Researcher: The target is a NifU-like protein from Crateriforma: MYPPAADSSDSLDPQDDPVALVGGDDRVRDHYEDPFGLGGVDQPTHAAEISNPFTGDRVRIELRLEDGEIDEVGFHADGSVVCQAAASMLCQHVDGLAIDAVRQMTASDMVDLYGESLKPGQQKCALLPWRCLDRAIDRPLDDESDDSVVQFGGPSLGEES

The starting binder is a nanobody: QVQLQESGGGLVQAGGSLRLSCAGSGRTFGSMDVAWFRQAPGKEREFVSSIDYLGSSTVYRDSVKGRFTIARDNAANAVYLQMNSLKPEDTAVYYCAAYHILIKQLYWGQGTQVTVSS

Folding the sequences together gives this model.
């Protein structure tokens, strides 16, 4: 699991709460504390991994595609509260969807899914899982192939869509 | 692919209580926001209450605040509307509706009749 930026396991002060420290609401807390799909997917058919060296976030999304639909989706993440909560929200909402619907997601859809607590400086963290999923749906696993790892948010920190 | 089935309606005397249930089918119901609407004869369908997919945010029409409570049970794949202190003006067909934020489509149940007699 993620190391918190502060030791919130003792909970001696509300300011030691990692969700509160990023300005997260109850939705963010639920997804951070009880994530959907954490640990990936048994026997995935597709996967990708992406990281952002400026934020320290790393996300891997695994999925099993069957007949153009997501039969199961899960993730691994190492990084910020925002990134993990966003990955959980994304996995929960795309589980069972047709791939065509997933391909039509935009950066604005991911921002809306995360919710109103997302601060402007946090958008790159919330978007990382969405970019990872977008790559994963086109990356079937081969038994002898390495999964792709892509650096996201390097020197170019521009807007995404 | 999502189907909604309301239940729990019926005839009740004013001041009584009913609990409506909205049972969802399909894999995506647990990620949908759910609302109750109602429609009395000769009137437009009107919003009653809503609950988000996590159950953490609820909204109520002013005329039902304090009398109606919306709740969801993710394990049961269901949303409930507890209706207390019922009045004749609550008489209507009650509809469950579910919305998936990524599909951006609203799904409707077939409705359940609530009749409150004087």
């Amino acid at each position: 699991m993620y190391p918190p930026a502060a030791d919130s396991s003792d909970s001696l002060d509300p300011q030691d709460d990692p969700v509160a420290l990023v300005g997260g609401d109850d939705r963010v807390r639920d997804h951070y504390e009880d994530p959907f799909g954490l640990g990936g997917v048994d026997q995935p058919t597709h996967a990708a991994e992406i990281s952002n060296p400026f934020t320290g976030d790393r996300v891997r999304i695994e999925l099993r595609l069957e007949d153009g639909e997501i039969d199961e989706v899960g993730f691994h993440a190492d990084g910020s509260v925002v990134c993990q909560a966003a990955a959980s929200m994304l996995c929960q909402h795309v589980d069972g969807l047709a791939i065509d619907a997933v391909r039509q997601m935009t950066a604005s859809d991911m921002v809306d899914l995360y919710g109103e607590s997302l601060k402007p400086g946090q958008q790159k963290c919330a978007l990382l899982p969405w970019r990872c999923l977008d790559r994963a749906i086109d990356r079937p696993l081969d038994d002898e192939s390495d999964d792709s790892v892509v650096q996201f948010g390097g020197p170019s920190l521009g807007e995404e869509s | 692919q999502v189907q909604l089935q309301e239940s729990g309606g019926g005839l009740v005397q004013a001041g009584g209580s009913l609990r409506l249930s909205c049972a969802g089918s399909g894999r995506t119901f647990g990620s949908m926001d759910v609302a109750w609407f109602r429609q009395a004869p000769g009137k437009e369908r009107e919003f009653v209450s809503s609950i988000d997919y996590l159950g953490s945010s609820t909204v109520y029409r002013d005329s039902v605040k304090g009398r109606f409570t919306i709740a969801r049970d993710n394990a049961a794949n269901a949303v409930y509307l507890q209706m207390n202190s019922l009045k004749p003006e609550d008489t209507a067909v009650y509809y469950c509706a579910a919305y998936h934020i990524l599909i951006k489509q609203l799904y409707w149940g077939q409705g359940t009749q609530v009749t409150v007699s004087s």

How does it sit?

Modeller: The complexes are computed, and every binding outcome is a prediction drawn from them, not a measurement. Numbering runs sequentially along each chain, without an antibody scheme, and residues are the binder's unless I say target.

In CDR1, R27 forms salt bridges with target D71 and D95, and the S31 backbone hydrogen-bonds to target H93. In CDR2, Y53 and L54 lie against target R27. CDR3 residues H100 to I103 cover target H93, L97, M105 and L113, while K104 pairs with target D109. This design is our first reference.

Researcher: Is L102I likely to reinforce the interaction?

Modeller: No, it is likely left about as is. Isoleucine keeps leucine's contacts with target H93 and M105 and adds target L97, without evident benefit. The reference stays.

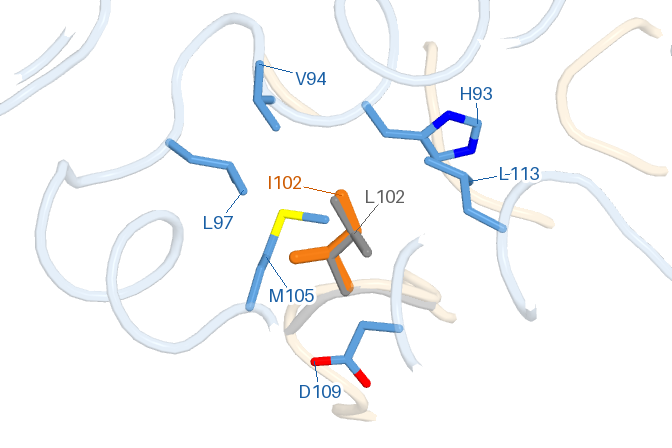
L102I, with the old side chain gray, the new one orange, and target residues including H93, L97 and M105 blue. Only one of the repeated predictions is pictured each time, with dashes for its possible hydrogen bonds; the discussion ignores those that don't recur across predictions.

Researcher: How would you rate S31T/I101P for affinity?

Modeller: Strongly negative, most likely. S31 bonded to target H93 and I101 touched target L113, but the variant has no reliable placement. Proline may distort CDR3, though neither mutation is isolated.

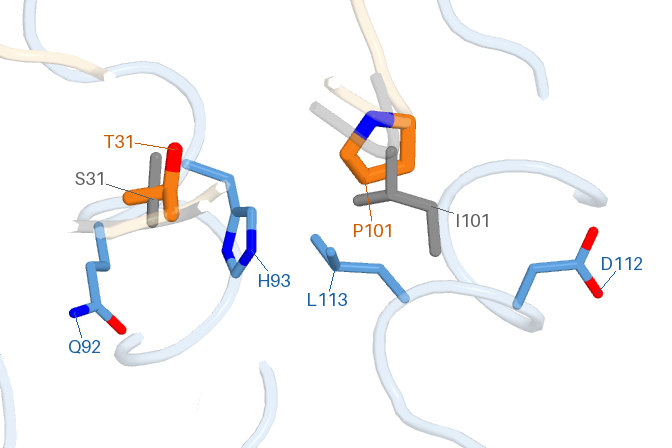
S31T/I101P beside target Q92, H93, D112 and L113.

Researcher: Would you expect Y53E/H100Q to destabilise the complex?

Modeller: Yes, probably severely. Y53 hydrogen-bonded to target H31, and H100 to the backbone of target H93. No dependable binding geometry emerges, perhaps because flexible polar chains cannot replace the packing of two rings.

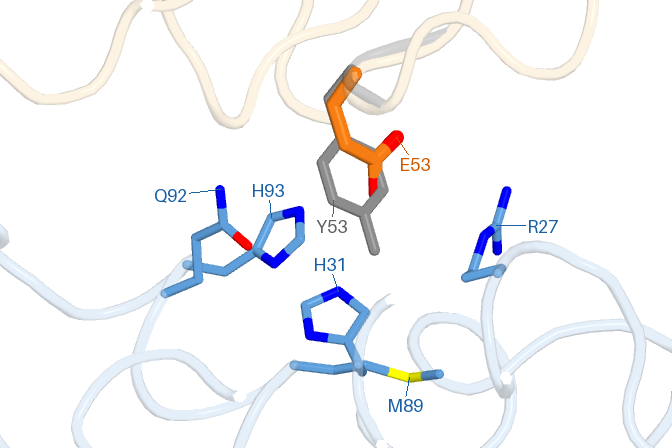
Y53E laid onto the reference pose, near target R27, H31 and H93.

Researcher: What is the expected effect of S31D/I101T?

Modeller: It is expected to diminish binding greatly. The old side chains met target Q92, H93 and L113; where the new ones would sit is uncertain. Adding an acid against an acidic target and shrinking a hydrophobic side chain could both hurt.

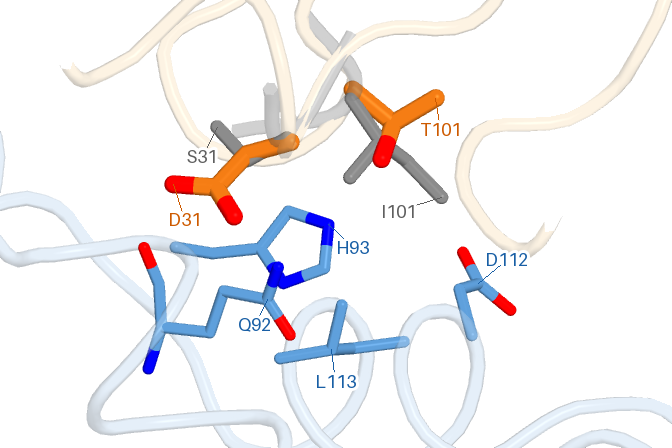
S31D/I101T overlaid on the reference pose, near target Q92, H93 and L113.

Researcher: Does L54Y/L102I improve affinity?

Modeller: Yes, predicted affinity improves, and this becomes the reference. Y54 keeps leucine's packing against target R27 and D30 and adds hydrogen bonds to target D30 and the target D26 backbone. I102 again reaches target L97. Since L102I alone changed little, the tyrosine probably supplies the gain.

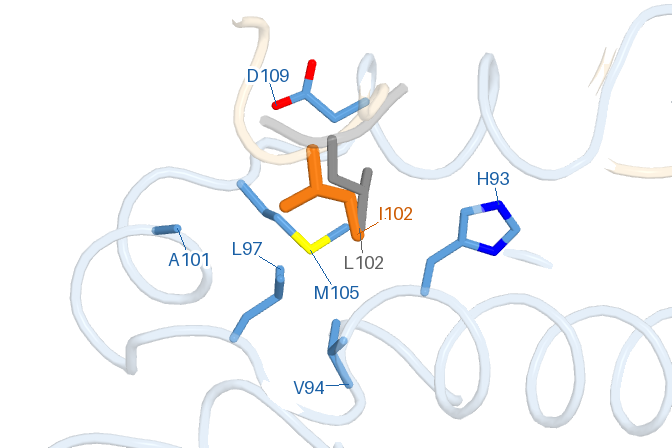
L102I among target H93, L97, A101 and M105.

Researcher: How does predicted affinity change with R27K/S31P?

Modeller: It falls sharply, and the binder cannot be placed with confidence. Lysine keeps the charge but may not span target D71 and D95 as arginine did. Proline lacks a backbone NH, which could cost the bond to target H93.

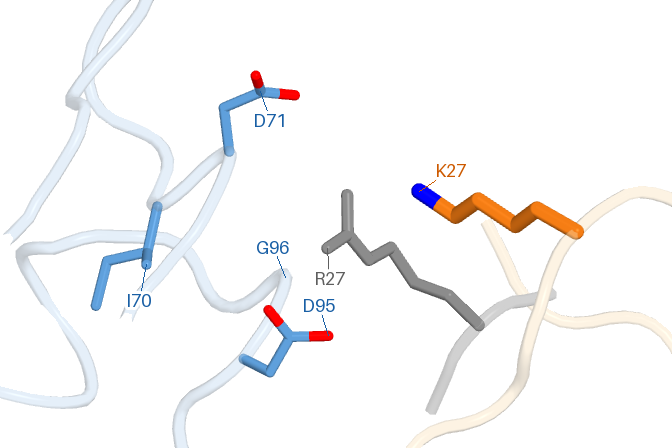
R27K laid onto the reference pose, near target D71, D95 and G96.

Researcher: Is S31T/Y53N likely to strengthen the interaction?

Modeller: No, it is likely undermined. T31 touches target Q92 and H93 but lacks serine's backbone bond. N53 only grazes the surface, giving up tyrosine's hydrogen bonds to target R27 and H31, presumably because it is too short.

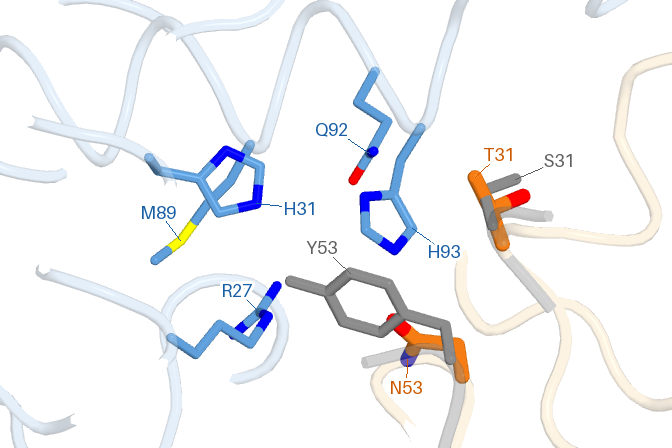
S31T/Y53N beside target R27, H31, Q92 and H93.

Researcher: Is R27E/Y53H positive, negative or null for affinity?

Modeller: Very negative, most likely, with no trustworthy pose. Glutamate would face target D71 and D95, plausibly turning attraction into repulsion, and histidine may not reproduce tyrosine's bonds to target R27 and H31.

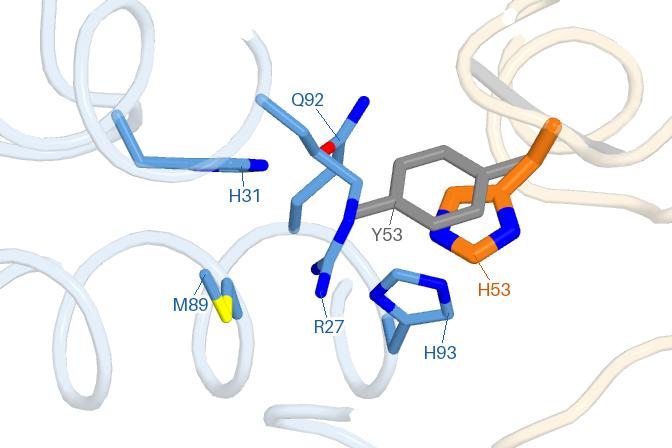
Y53H overlaid on the reference pose, near target R27, H31 and Q92.

Researcher: Would D33N/I102L destabilise the complex?

Modeller: No, it is likely stabilised, and both mutations enter the reference. Position 33 has no lasting target contact before or after, and L102 touches target H93, L97 and M105 just as isoleucine did. The contacts do not explain this gain.

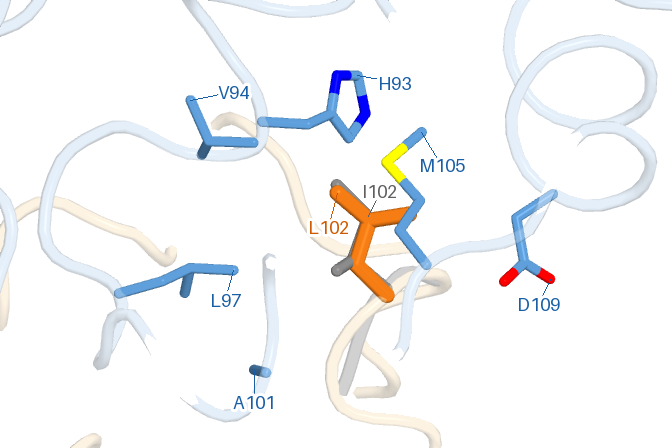
I102L among target H93, L97 and M105.

Researcher: What should R27Y do to binding?

Modeller: It is expected to weaken it greatly. Tyrosine rests against target D95 and G96 but loses the salt bridges and the bond to the target D71 backbone. That suggests packing cannot replace positive charge at this acidic patch.

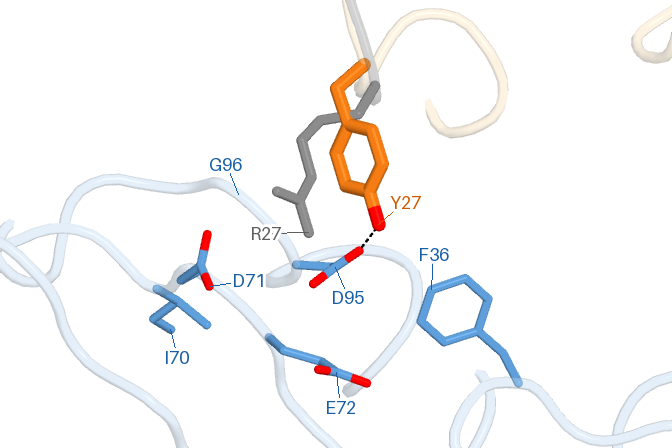
R27Y beside target D71, D95 and G96.

Researcher: Does S31N/M32Y improve affinity?

Modeller: Yes, modelled affinity improves, making this the reference. N31 retains the backbone bond to target H93 and adds hydrogen bonds to the side chain and backbone of target Q92, as suits an amide. Y32, like methionine, makes no steady contact.

Elsewhere, D52 gains a salt bridge to target R27 and Y53 reaches target L113, while binder R27 lets go of target D71. Either mutation could contribute.

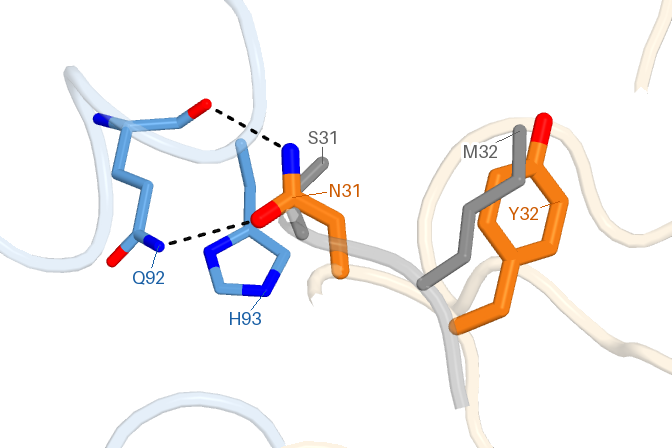
S31N/M32Y with target Q92 and H93.

Researcher: Describe the change in predicted affinity from Y54K/I101N.

Modeller: It falls steeply, and the binder shifts. K54 loses tyrosine's bonds to target D26 and D30 and puts a positive charge near target R27. I101 lay against target D109, D112 and L113, whereas N101 only brushes target H93. Repulsion and lost packing may both matter.

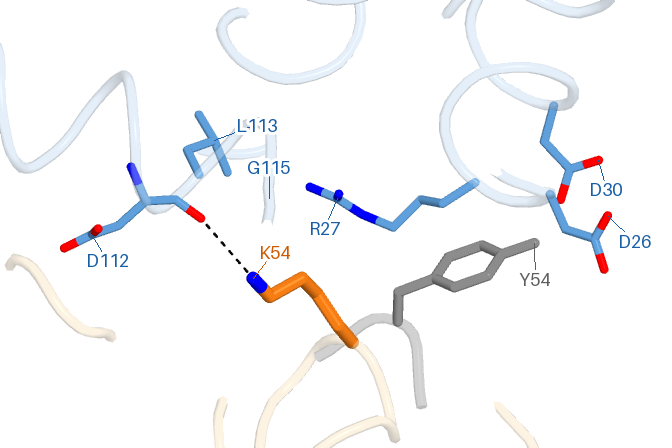
Y54K near target D26, R27 and D30.

Researcher: Is S56R/I101S likely to reinforce the interaction?

Modeller: No, it is likely much weakened. R56 trades a hydrogen bond to target R27 for a salt bridge with target D26. S101 bonds to target H93 but gives up isoleucine's packing, and D52 loses its salt bridge. The new polar contacts apparently cannot compensate.

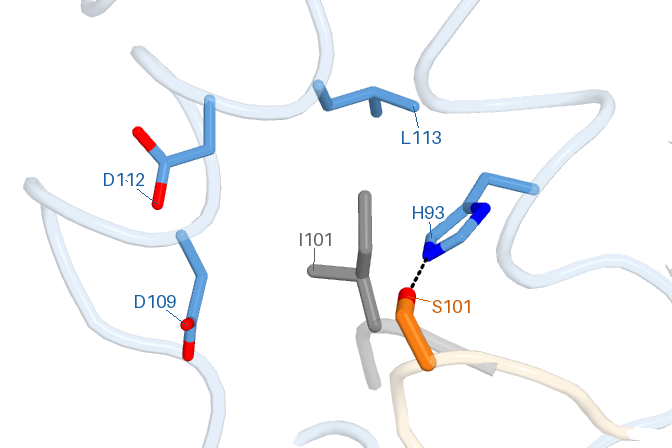
I101S among target H93, D109, D112 and L113.

Researcher: How would you rate L102I on the current reference?

Modeller: Positive for affinity, most likely, and it is carried forward. Isoleucine keeps target H93, L97 and M105 and exchanges target D109 for target A101, a more hydrophobic partner. The same mutation was neutral earlier, so its value seems to depend on the surrounding interface.

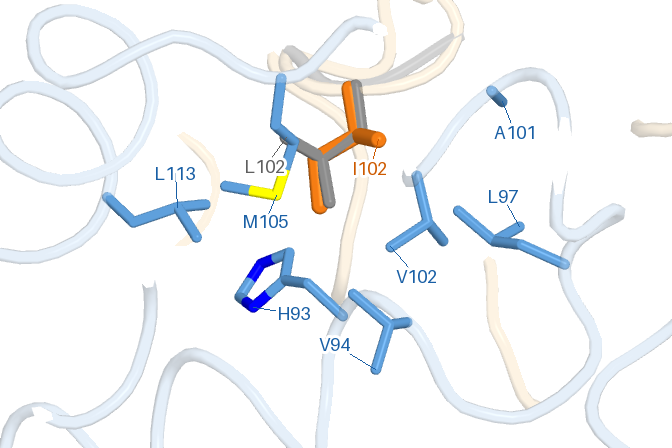
L102I beside target H93, L97, A101 and M105.

Researcher: Would you expect Y54H/I101F to destabilise the complex?

Modeller: Yes, probably by a lot. H54 still bonds to target D30 but loses target D26. F101 meets the same residues as isoleucine, yet D52's salt bridge and Y53's bond to target L113 disappear. Shorter reach at 54 or extra bulk at 101 could be responsible.

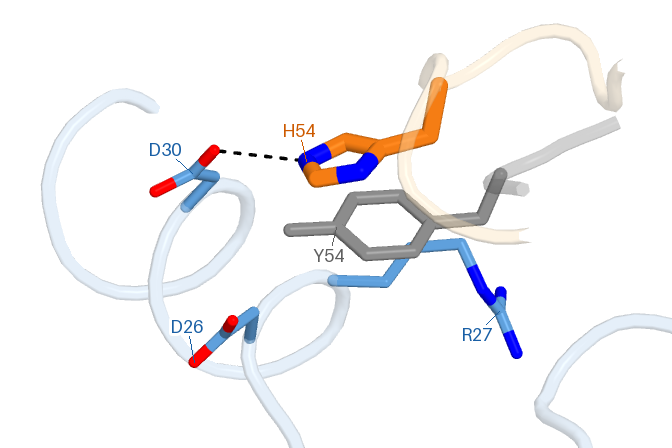
Y54H beside target D26, R27 and D30.

Researcher: What effect do you expect from Y54F/I101A?

Modeller: Binding is expected to diminish greatly, with a shifted pose. F54 preserves the ring's packing but has no hydroxyl to bond to target D26 and D30. Alanine loses isoleucine's hold on target D109, D112 and L113. The two losses cannot be separated here.

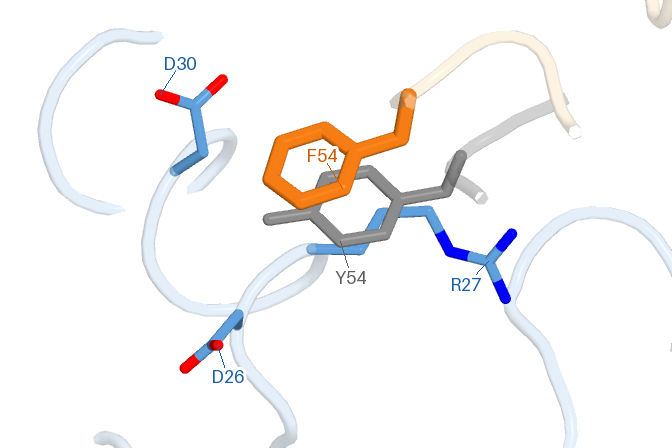
Y54F with target D26, R27 and D30.

Researcher: Does I102L/K104P improve affinity?

Modeller: No, predicted affinity drops sharply, and the binder moves. L102 loses target H93 and A101 while picking up target D109. Proline removes lysine's salt bridge to that aspartate and may also reshape CDR3.

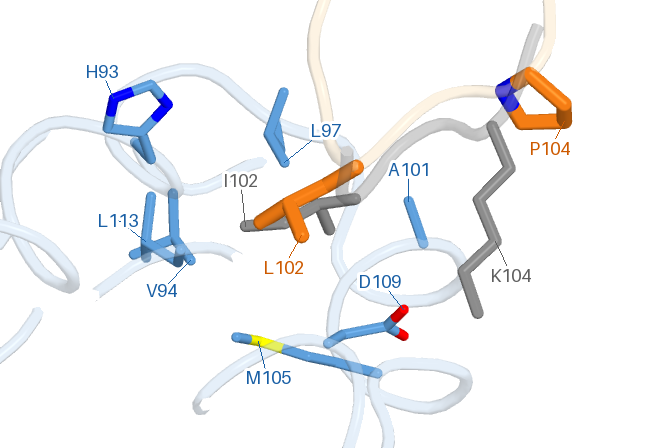
I102L/K104P near target H93, A101, M105 and D109.

Researcher: Which design is best overall?

Modeller: The one carrying S31N/M32Y/D33N/L54Y/L102I, predicted to bind far better than the start, with a confidently modelled interface: QVQLQESGGGLVQAGGSLRLSCAGSGRTFGNYNVAWFRQAPGKEREFVSSIDYYGSSTVYRDSVKGRFTIARDNAANAVYLQMNSLKPEDTAVYYCAAYHIIIKQLYWGQGTQVTVSS

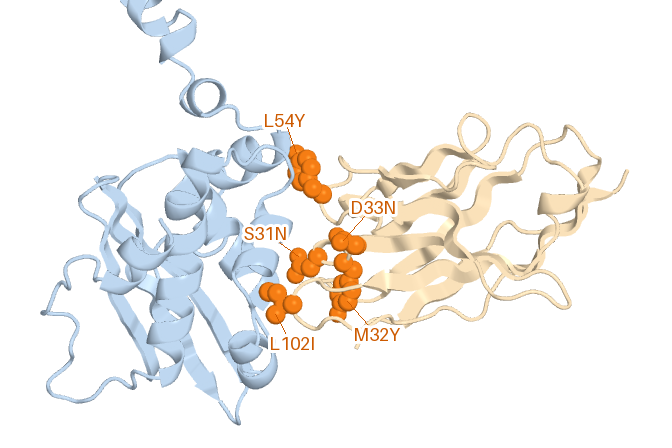
The final complex, with the target pale blue, the binder pale orange and side chains differing from the start as orange spheres.

Researcher: What does this target want from a binder?

Modeller: The predictions favor tyrosines at 53 and 54, combining packing with hydrogen bonds around target D26, R27, D30 and L113, supported by D52 and S56. They favor an amide at 31 for target Q92, H100 against target H93, and isoleucines at 101 to 103 over target L97, A101, M105 and L113, with K104 facing target D109. Y32 and N33 arrived in improved variants, but their roles are unclear.

They disfavor prolines in the contact loops and replacing either tyrosine or I101, although that evidence comes from paired mutations. Binder R27 is also worth keeping: its contacts fade from the final interface, but every variant replacing it is predicted to bind far worse.